The target is a nucleotidyltransferase domain-containing protein from Oxalobacteraceae.

Target sequence: MLTGSLSAGSGDIYSDIDLEVVCANERARVRVKQAVSDCLRRHGRPIAFFPATHLNMPQLLIHFWDCDDALVKIDIHYTIADPAHGPGAGLSLVGPAAAPAAPAAAPAAARVEPAFLEDLYNKFCGWMWYTHTKIARGEYWEAEDSLGVMRSQALMPLLQLAQGLPLEGMRRVEQRFSQADQAALLATRCASHDPAELRRVLFALCACFEQAAQRLEPAYGQGWRSADLDKMKRFIVAGNGRL

Starting minibinder: ESMLLKIIKYLHEKFKNDDEPIILKPYDNDDDDDDDDDYTKLKIYDGKLKEIETYGKDFLDKETREYIKS

A model of the two together, with the target as the first chain:
């Protein structure tokens, strides 16, 4: 799960701020979101930033901020006050609970949208940190699961876009992917729960993601997000997010 | 100065002339079923910043509380 809290109920040493902001209405929420964004940009630089759509919580904004060579994770849930029942009460959102949503499959339009690429990058980058924290805490089943999510939900769509293929998950990889791309994917398989092996897989996924992103650079600009991804790798190598 | 205090100060100044309240409280994304009323809440309204619903669990550090009192 890409939120800052852990199941143990104690504070996550890798999560700095978990905040709910209750706004009077949607116009106020838009204004407060912008104000918080402006404030954060005065005090640091975004490494990754995205709504928690993977949790079906689009009003939960997740921030991975570089503040003077310190990684700060900031989760803010923006809610609307319900005058009938107080903040957070009221209209039932009858949504599918529970399962991490696969990203909605983009239609099979092969055209690459900049916002979709930014979403893939931001979530991949956030998963890099999440997986690192699980390895560091000895939660190896969670770490392996997260590595799989990074592959299936971020790397695969990027590789498919880089080859002009439809977004169809793992279907037909054996028939449609080049031998080079199949070999790169095979290198990201996890062989054991040894922490050195889990870290190897994490960085293999990062390398594969970077190489796939480079193949899309003619459409989206040179060095797209590469410096930010490199900074996240440095935070992970440092261990505690402090350089 | 904590990032939380930076956010509080910025919102306090930015919305000092607004007549729509903003409430800040801890966000708990665990499935532990914590009660809403276990937390201190902070209200920004009509140019004022004050604590409301003060309970045992608290997200405000000492610097933030000193700012609220000023």
């Amino acid at each position: 799960m890409l939120t800052g809290s852990l199941s143990a109920g104690s504070g996550d040493i890798y999560s700095d701020i978990d905040l709910e902001v209750v706004c009077a209405n949607e116009r106020a929420r838009v204004r407060v979101k912008q104000a918080v964004s402006d404030c954060l940009r005065r005090h640091g630089r975004p490494i990754a930033f995205f709504p928690a759509t993977h949790l079906n919580m689009p009003q939960l904004l997740i921030h991975f901020w570089d503040c003077d060579d310190a990684l700060v994770k900031i989760d803010i849930h923006y809610t609307i006050a319900d005058p009938a029942h107080g903040p957070g009460a009221g209209l039932s959102l009858v949504g599918p609970a529970a399962a991490p949503a696969a990203p909605a499959a983009a239609p099979a339009a092969a055209r690459v949208e900049p916002a979709f690429l930014e979403d893939l990058y931001n979530k991949f980058c956030g998963w890099m940190w999440y997986t690192h924290t699980k390895i560091a805490r000895g939660e190896y089943w969670e770490a392996e699961d997260s590595l799989g999510v990074m592959r299936s939900q971020a790397l695969m769509p990027l590789l498919q876009l880089a080859q002009g293929l439809p977004l169809e998950g793992m279907r037909r990889v054996e028939q449609r992917f080049s031998q080079a791309d199949q070999a790169a994917l095979l290198a990201t398989r996890c062989a054991s729960h040894d922490p050195a092996e889990l870290r190897r897989v994490l960085f293999a996924l990062c390398a594969c993601f970077e190489q796939a992103a480079q193949r899309l650079e003619p459409a989206y600009g040179q060095g797209w997000r590469s410096a930010d991804l490199d900074k996240m790798k440095r935070f992970i190598v440092a261990g505690n997010g402090r350089l | 100065e904590s990032m939380l205090l930076k956010i509080i100060k910025y919102l306090h100044e930015k919305f000092k002339n607004d007549d729509e309240p903003i409430i800040l409280k801890p966000y708990d994304n665990d499935d532990d079923d914590d009660d809403d009323d276990d937390y201190t809440k902070l209200k920004i309204y009509d140019g004022k910043l004050k604590e409301i619903e003060t309970y045992g669990k608290d997200f405000l550090d000492k610097e933030t509380r000193e700012y609220i009192k000023s």

All structures and outcomes described here are computed, and none comes from a binding experiment.

## Variant 1: K6F and I7M

The pair K6F and I7M, in the binder's first helix, is predicted to be deleterious. Lys6 originally rests against target His43, and Ile7 against target Leu40. Phe6 spreads over Cys39, Arg42 and His43, while Met7 leaves Leu40 for Cys39 and Ile76. Binder Tyr10, Leu24 and Tyr27 also lose contacts, suggesting that the new side chains disturb the wider fit. The starting design remains the parent sequence.

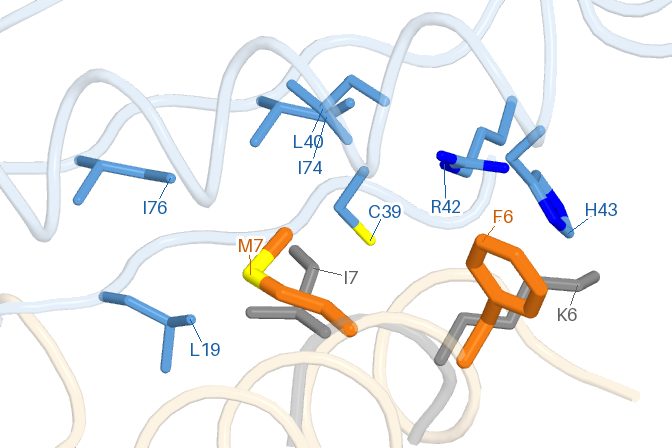
K6F and I7M near target Cys39, Leu40, Arg42, His43 and Ile76, with old side chains gray, new ones orange and target residues blue. In every panel, a dashed line is a polar contact in that particular model; the text follows the consensus of the predictions, so the two can differ.

## Variant 2: I23P and K25A

With I23P and K25A, the predicted effect is strongly negative. Both sit in the binder's first strand, where Ile23 and Lys25 form backbone hydrogen bonds and pack with target Val22 and Glu20, respectively. Lys25 also makes a salt bridge to that glutamate. Neither replacement holds a steady contact, and the binder shifts. Proline lacks an amide hydrogen and alanine a charge, so disrupted strand pairing is a likely cause, perhaps compounded by the lost salt bridge. Both mutations are discarded.

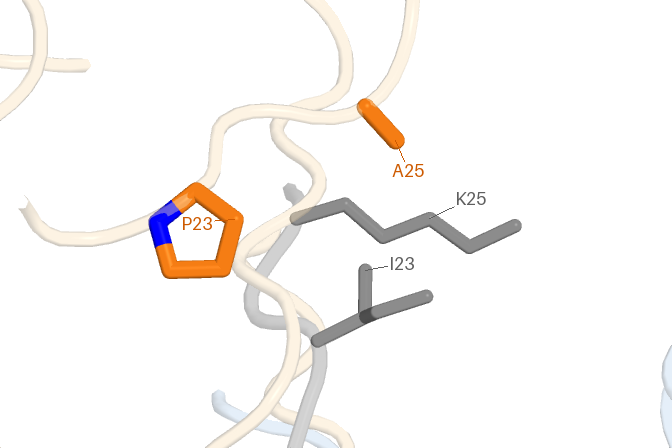
I23P and K25A, with the parent binder overlaid on the variant's pose and no target residues drawn.

## Variant 3: L11F and D30N

Combining L11F in the first helix with D30N in a loop is predicted to be deleterious. Leu11 packs against target Val36, whereas Phe11 also reaches Val32 and Ala35. Binder Ile7 meanwhile loses target Leu40, so the ring may be too bulky for this helix contact. Asn30 gives up only Asp30's faint contacts with target Leu6, Ser7 and Gly9. The parent sequence stands.

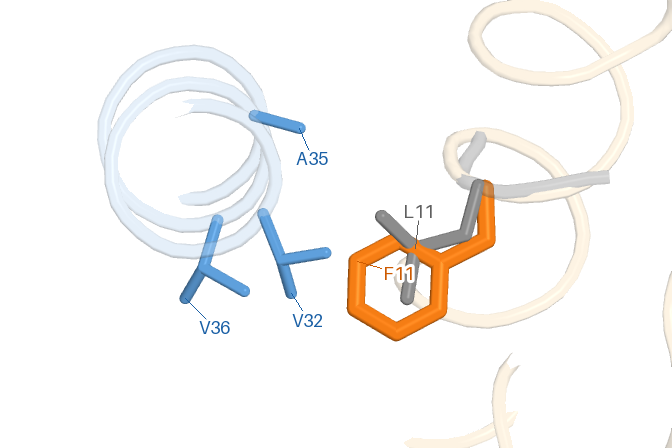
L11F beside target Val32, Ala35 and Val36.

## Variant 4: F15M and K25R

F15M with K25R is predicted to be neutral. In the first helix, Met15 keeps Phe15's packing on target Arg31 and Val32 but misses Ala35. Arg25, positively charged like lysine, preserves the backbone hydrogen bond, packing and salt bridge with target Glu20. The chemistry changes little, and neither mutation is retained.

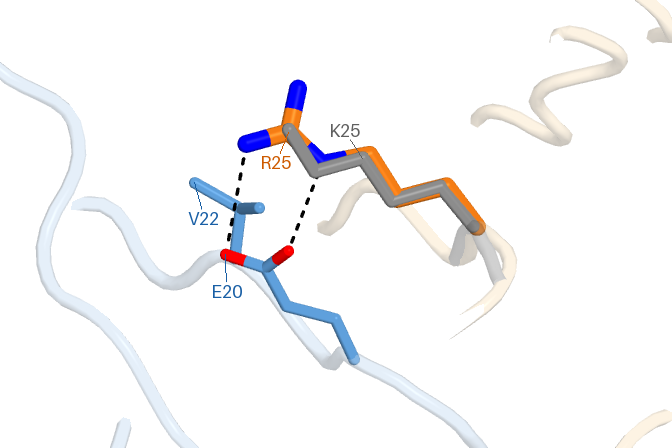
K25R with target Glu20 and Val22.

## Variant 5: F15M and I23F

Pairing F15M with I23F makes no appreciable predicted difference, leaving the parent sequence in place. Met15 now only grazes target Arg31 and Val32. Phe23 reproduces isoleucine's backbone hydrogen bond and packing with target Val22. Set against the proline variant, this suggests that an intact backbone matters more here than the exact hydrophobic shape.

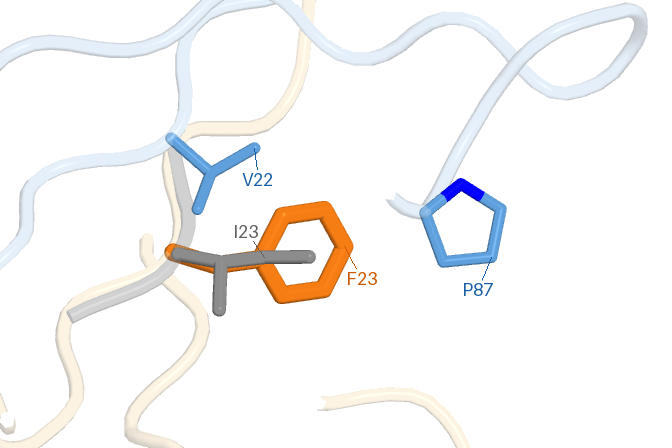
I23F with target Val22 and Pro87.

## Variant 6: E20D and D30N

The loop mutations E20D and D30N are predicted to be neutral and are not kept. Binder Glu20 packs on target Ala24, hydrogen-bonds to Asn25 and forms a salt bridge with Arg27. The shorter Asp20 retains only Ala24, so those polar links seem dispensable. Asn30 again makes no steady contact, and its tolerance here points to L11F as the likelier problem in variant 3.

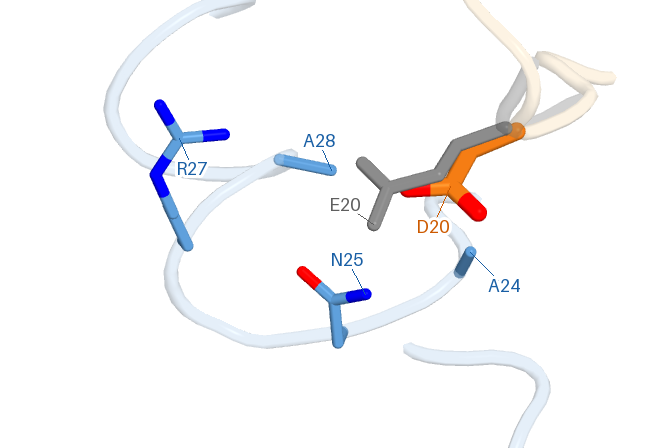
E20D near target Ala24, Asn25, Arg27 and Ala28.

## Variant 7: N29P and D37R

For N29P and D37R, both in a binder loop, the predicted effect is positive. Asn29's hydrogen bond to target Thr3 gives way to a glancing contact from proline, and neither Asp37 nor Arg37 steadily touches the target. Binder Leu24 and Tyr27 lose some packing, so the contacts do not explain the gain. Proline may stiffen this aspartate-rich loop, or arginine may temper its charge. Both enter the parent sequence.

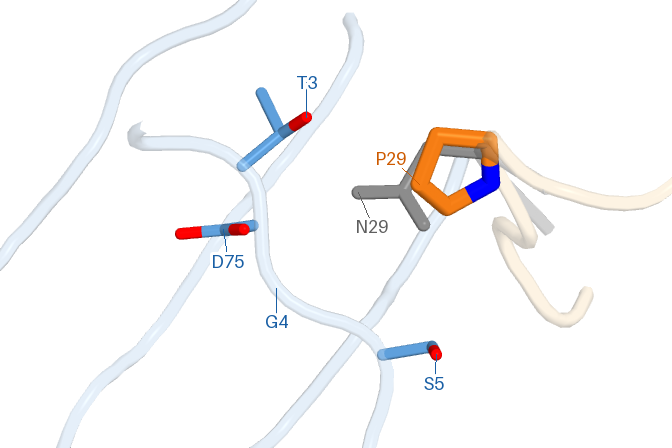
N29P near target Thr3, Gly4, Ser5 and Asp75.

## Variant 8: P26I and K50R

Adding P26I and K50R is predicted to be beneficial. In the first strand, Pro26 brushes target Asp18 and Glu20, and Ile26 brushes Asp18 and Leu19. Position 50, in the third strand, has no steady target contact with either residue.

The pose shifts, however. Binder Tyr27 gains a hydrogen bond to target Glu20, Pro29 packs on target Asp16, and Arg37 forms a salt bridge with target Asp18. In exchange, Lys25 loses its packing and salt bridge with target Glu20, and Tyr27 leaves target Leu19. Isoleucine suits a strand better than proline and may permit this rearrangement, although its effect is not isolated. Both mutations are carried forward.

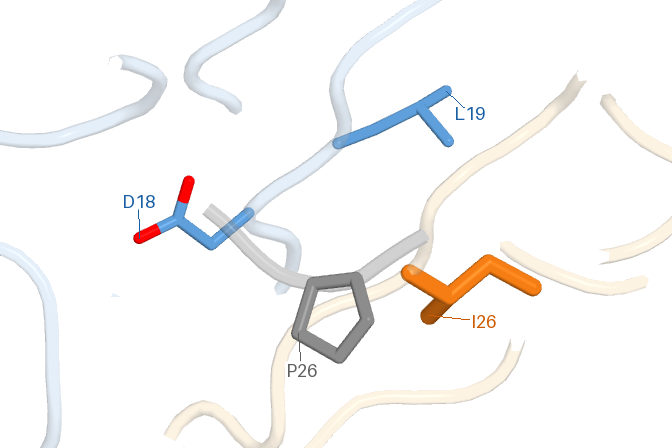
P26I beside target Asp18 and Leu19.

## Variant 9: M3Q and L24M

M3Q and L24M together are predicted to be neutral. Met3, in the first helix, packs on target Ile17, Leu40 and His43; in a shifted pose, polar Gln3 meets Trp65, Cys67 and Val72 instead. In the strand, Leu24's packing on target Val21 becomes a light touch of Met24 on target Leu19 and Glu20. Gains and losses may cancel, and the parent sequence is unchanged.

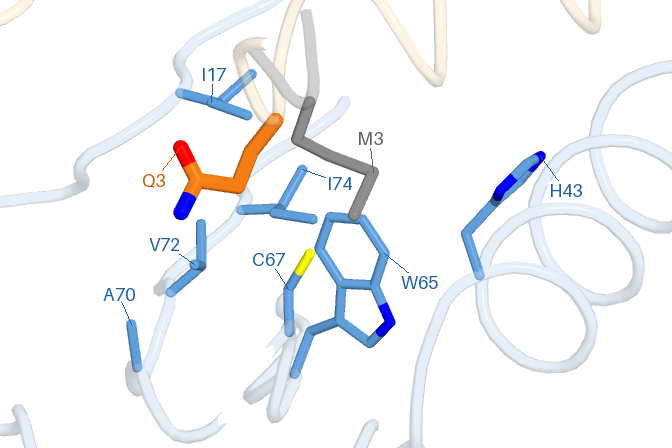
M3Q among target Ile17, His43, Trp65, Cys67 and Val72.

## Variant 10: E20D and D32Q

No clear effect is predicted for the loop mutations E20D and D32Q. Asp20 again keeps target Ala24 while losing the hydrogen bond to Asn25, and Gln32 drops Asp32's marginal contact with target Ser5. Both lost interactions appear to matter little, and the variant is set aside.

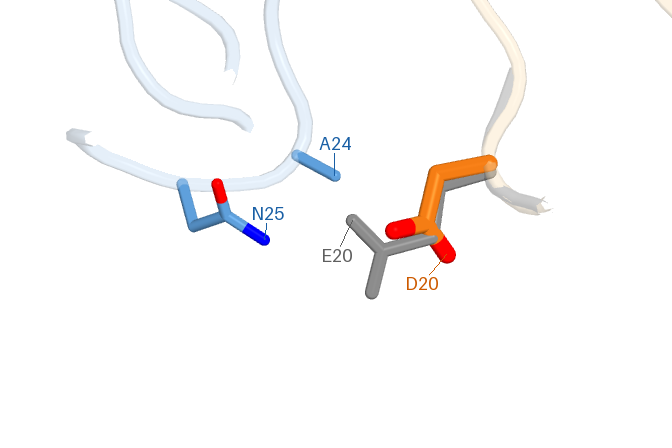
E20D beside target Ala24 and Asn25.

## Variant 11: F15M and D30K

The combination of F15M and D30K is predicted to be neutral and is not adopted. Met15 holds target Arg31 and Val32 but not Ala35. In the current parent sequence, Asp30 hydrogen-bonds to target Ser5, whereas Lys30 only skims Ser5 and Asp12. Binder Tyr10 gains a hydrogen bond to target Arg42 as Tyr27 loses its bond to target Glu20. Position 30 seems to tolerate even charge reversal.

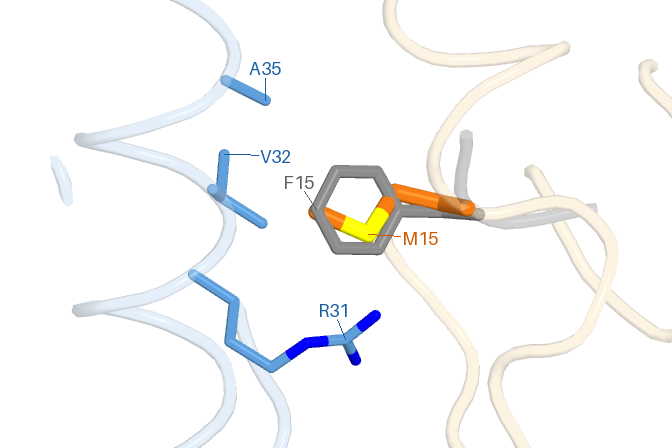
F15M against target Arg31, Val32 and Ala35.

## Variant 12: Y10H and D32N

Y10H with D32N leaves the prediction essentially level. Tyr10, in the first helix, covers target Ala35, Asp38, Cys39 and Arg42. As the pose shifts, the smaller His10 packs only on Ala35 and Cys39 but hydrogen-bonds to the Ala35 backbone, which may compensate. Asn32 loses the faint contact with target Ser5. The parent sequence is retained.

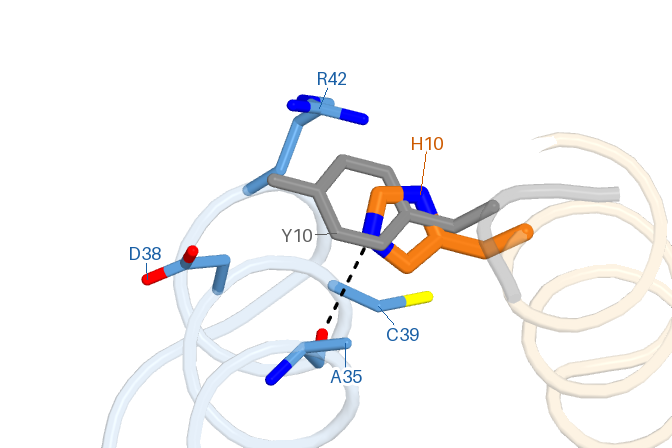
Y10H with target Ala35, Asp38, Cys39 and Arg42.

## Variant 13: F15D and I22F

The predicted effect of F15D and I22F is neutral. Asp15 trades phenylalanine's packing for a salt bridge with target Arg31, while binder Asp18 loses its own bridge to that arginine. In the strand, Phe22 keeps Ile22's contact with target Val32 and adds Val21, but binder Leu24 lets go of Val21. The shifted pose appears to reassign contacts without improving on them, and neither mutation is kept.

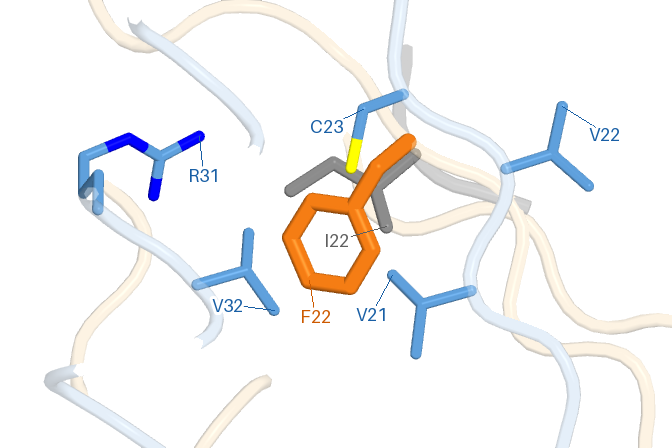
I22F near target Val21, Val22, Cys23, Arg31 and Val32.

## Variant 14: E20D and T54Q

E20D accompanied by T54Q is predicted to be neutral. The shortened acid again packs on target Ala24 without bonding to Asn25. Position 54, in the third strand, makes no steady target contact as threonine or glutamine, consistent with the lack of effect. The parent sequence stays.

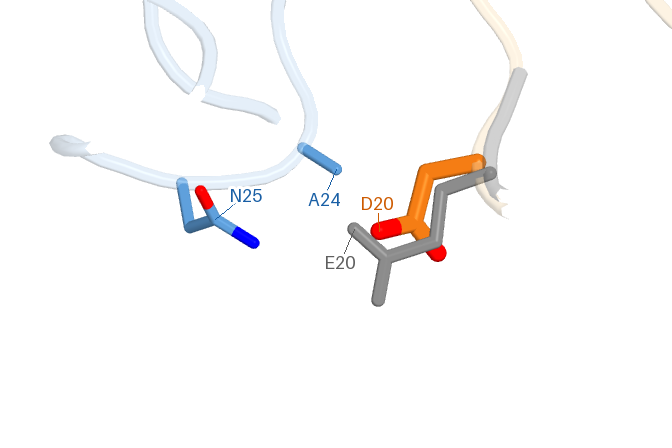
E20D next to target Ala24 and Asn25.

## Variant 15: L11V and F15V

Shrinking two first-helix side chains through L11V and F15V is predicted to be neutral. Val11 packs on target Val32 in place of Val36, and Val15 only grazes Val32, leaving Arg31 and Ala35. Binder Tyr10 gains target His43, while Lys14 forms a hydrogen bond involving the backbone with target Arg31, though this brings like charges close. Position 11 seems to accept a smaller side chain more readily than a larger one. Neither mutation is retained.

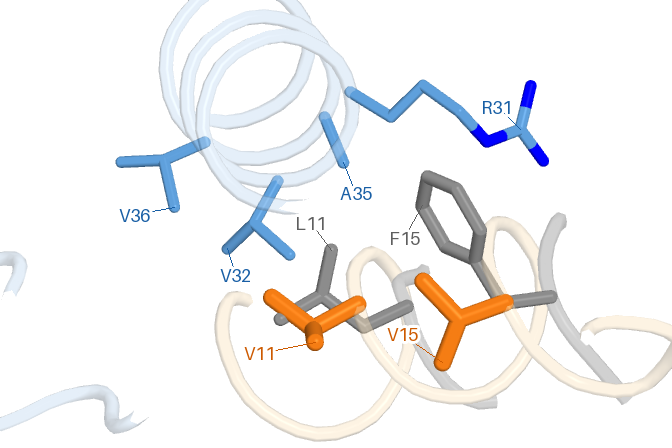
L11V and F15V facing target Arg31, Val32, Ala35 and Val36.

## The resulting design

The best design is variant 8, carrying P26I, N29P, D37R and K50R. It is predicted to be far better than the starting design, with a confidently modelled interface.

Final sequence: ESMLLKIIKYLHEKFKNDDEPIILKIYDPDDDDDDDRDYTKLKIYDGKLREIETYGKDFLDKETREYIKS

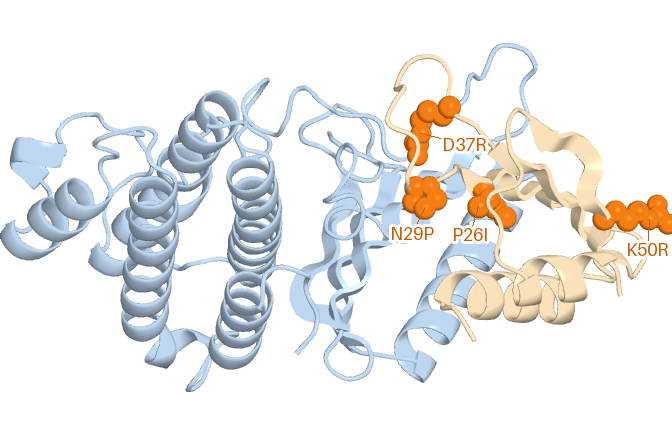
The final complex, with the target pale blue, the binder pale orange and side chains that differ from the start shown as orange spheres.

## What the target asks of a binder

The predictions favor a binder strand whose positions 23, 25 and 27 pair by backbone hydrogen bonds with target Val22, Glu20 and Asp18. Position 23 accepts isoleucine or phenylalanine, and position 25 lysine or arginine, although its salt bridge is absent from the best design. Proline is best avoided in this strand: the pair introducing one does worst, and the pair removing one helps.

Alongside it, a binder helix covers the target helix from Arg31 to His43. The predictions favor keeping Lys6 by His43, Ile7 on Leu40 and a modest aliphatic side chain at position 11, since variants with aromatic rings at 6 or 11 fare worse. Position 10 takes tyrosine or histidine, and positions 3 and 15 are permissive.

In the loops, the favored design places Pro29 against target Asp16 and a positive Arg37 opposite target Asp18, though these were introduced only as a pair. Changes at binder positions 20, 30 and 32 bring no predicted gain.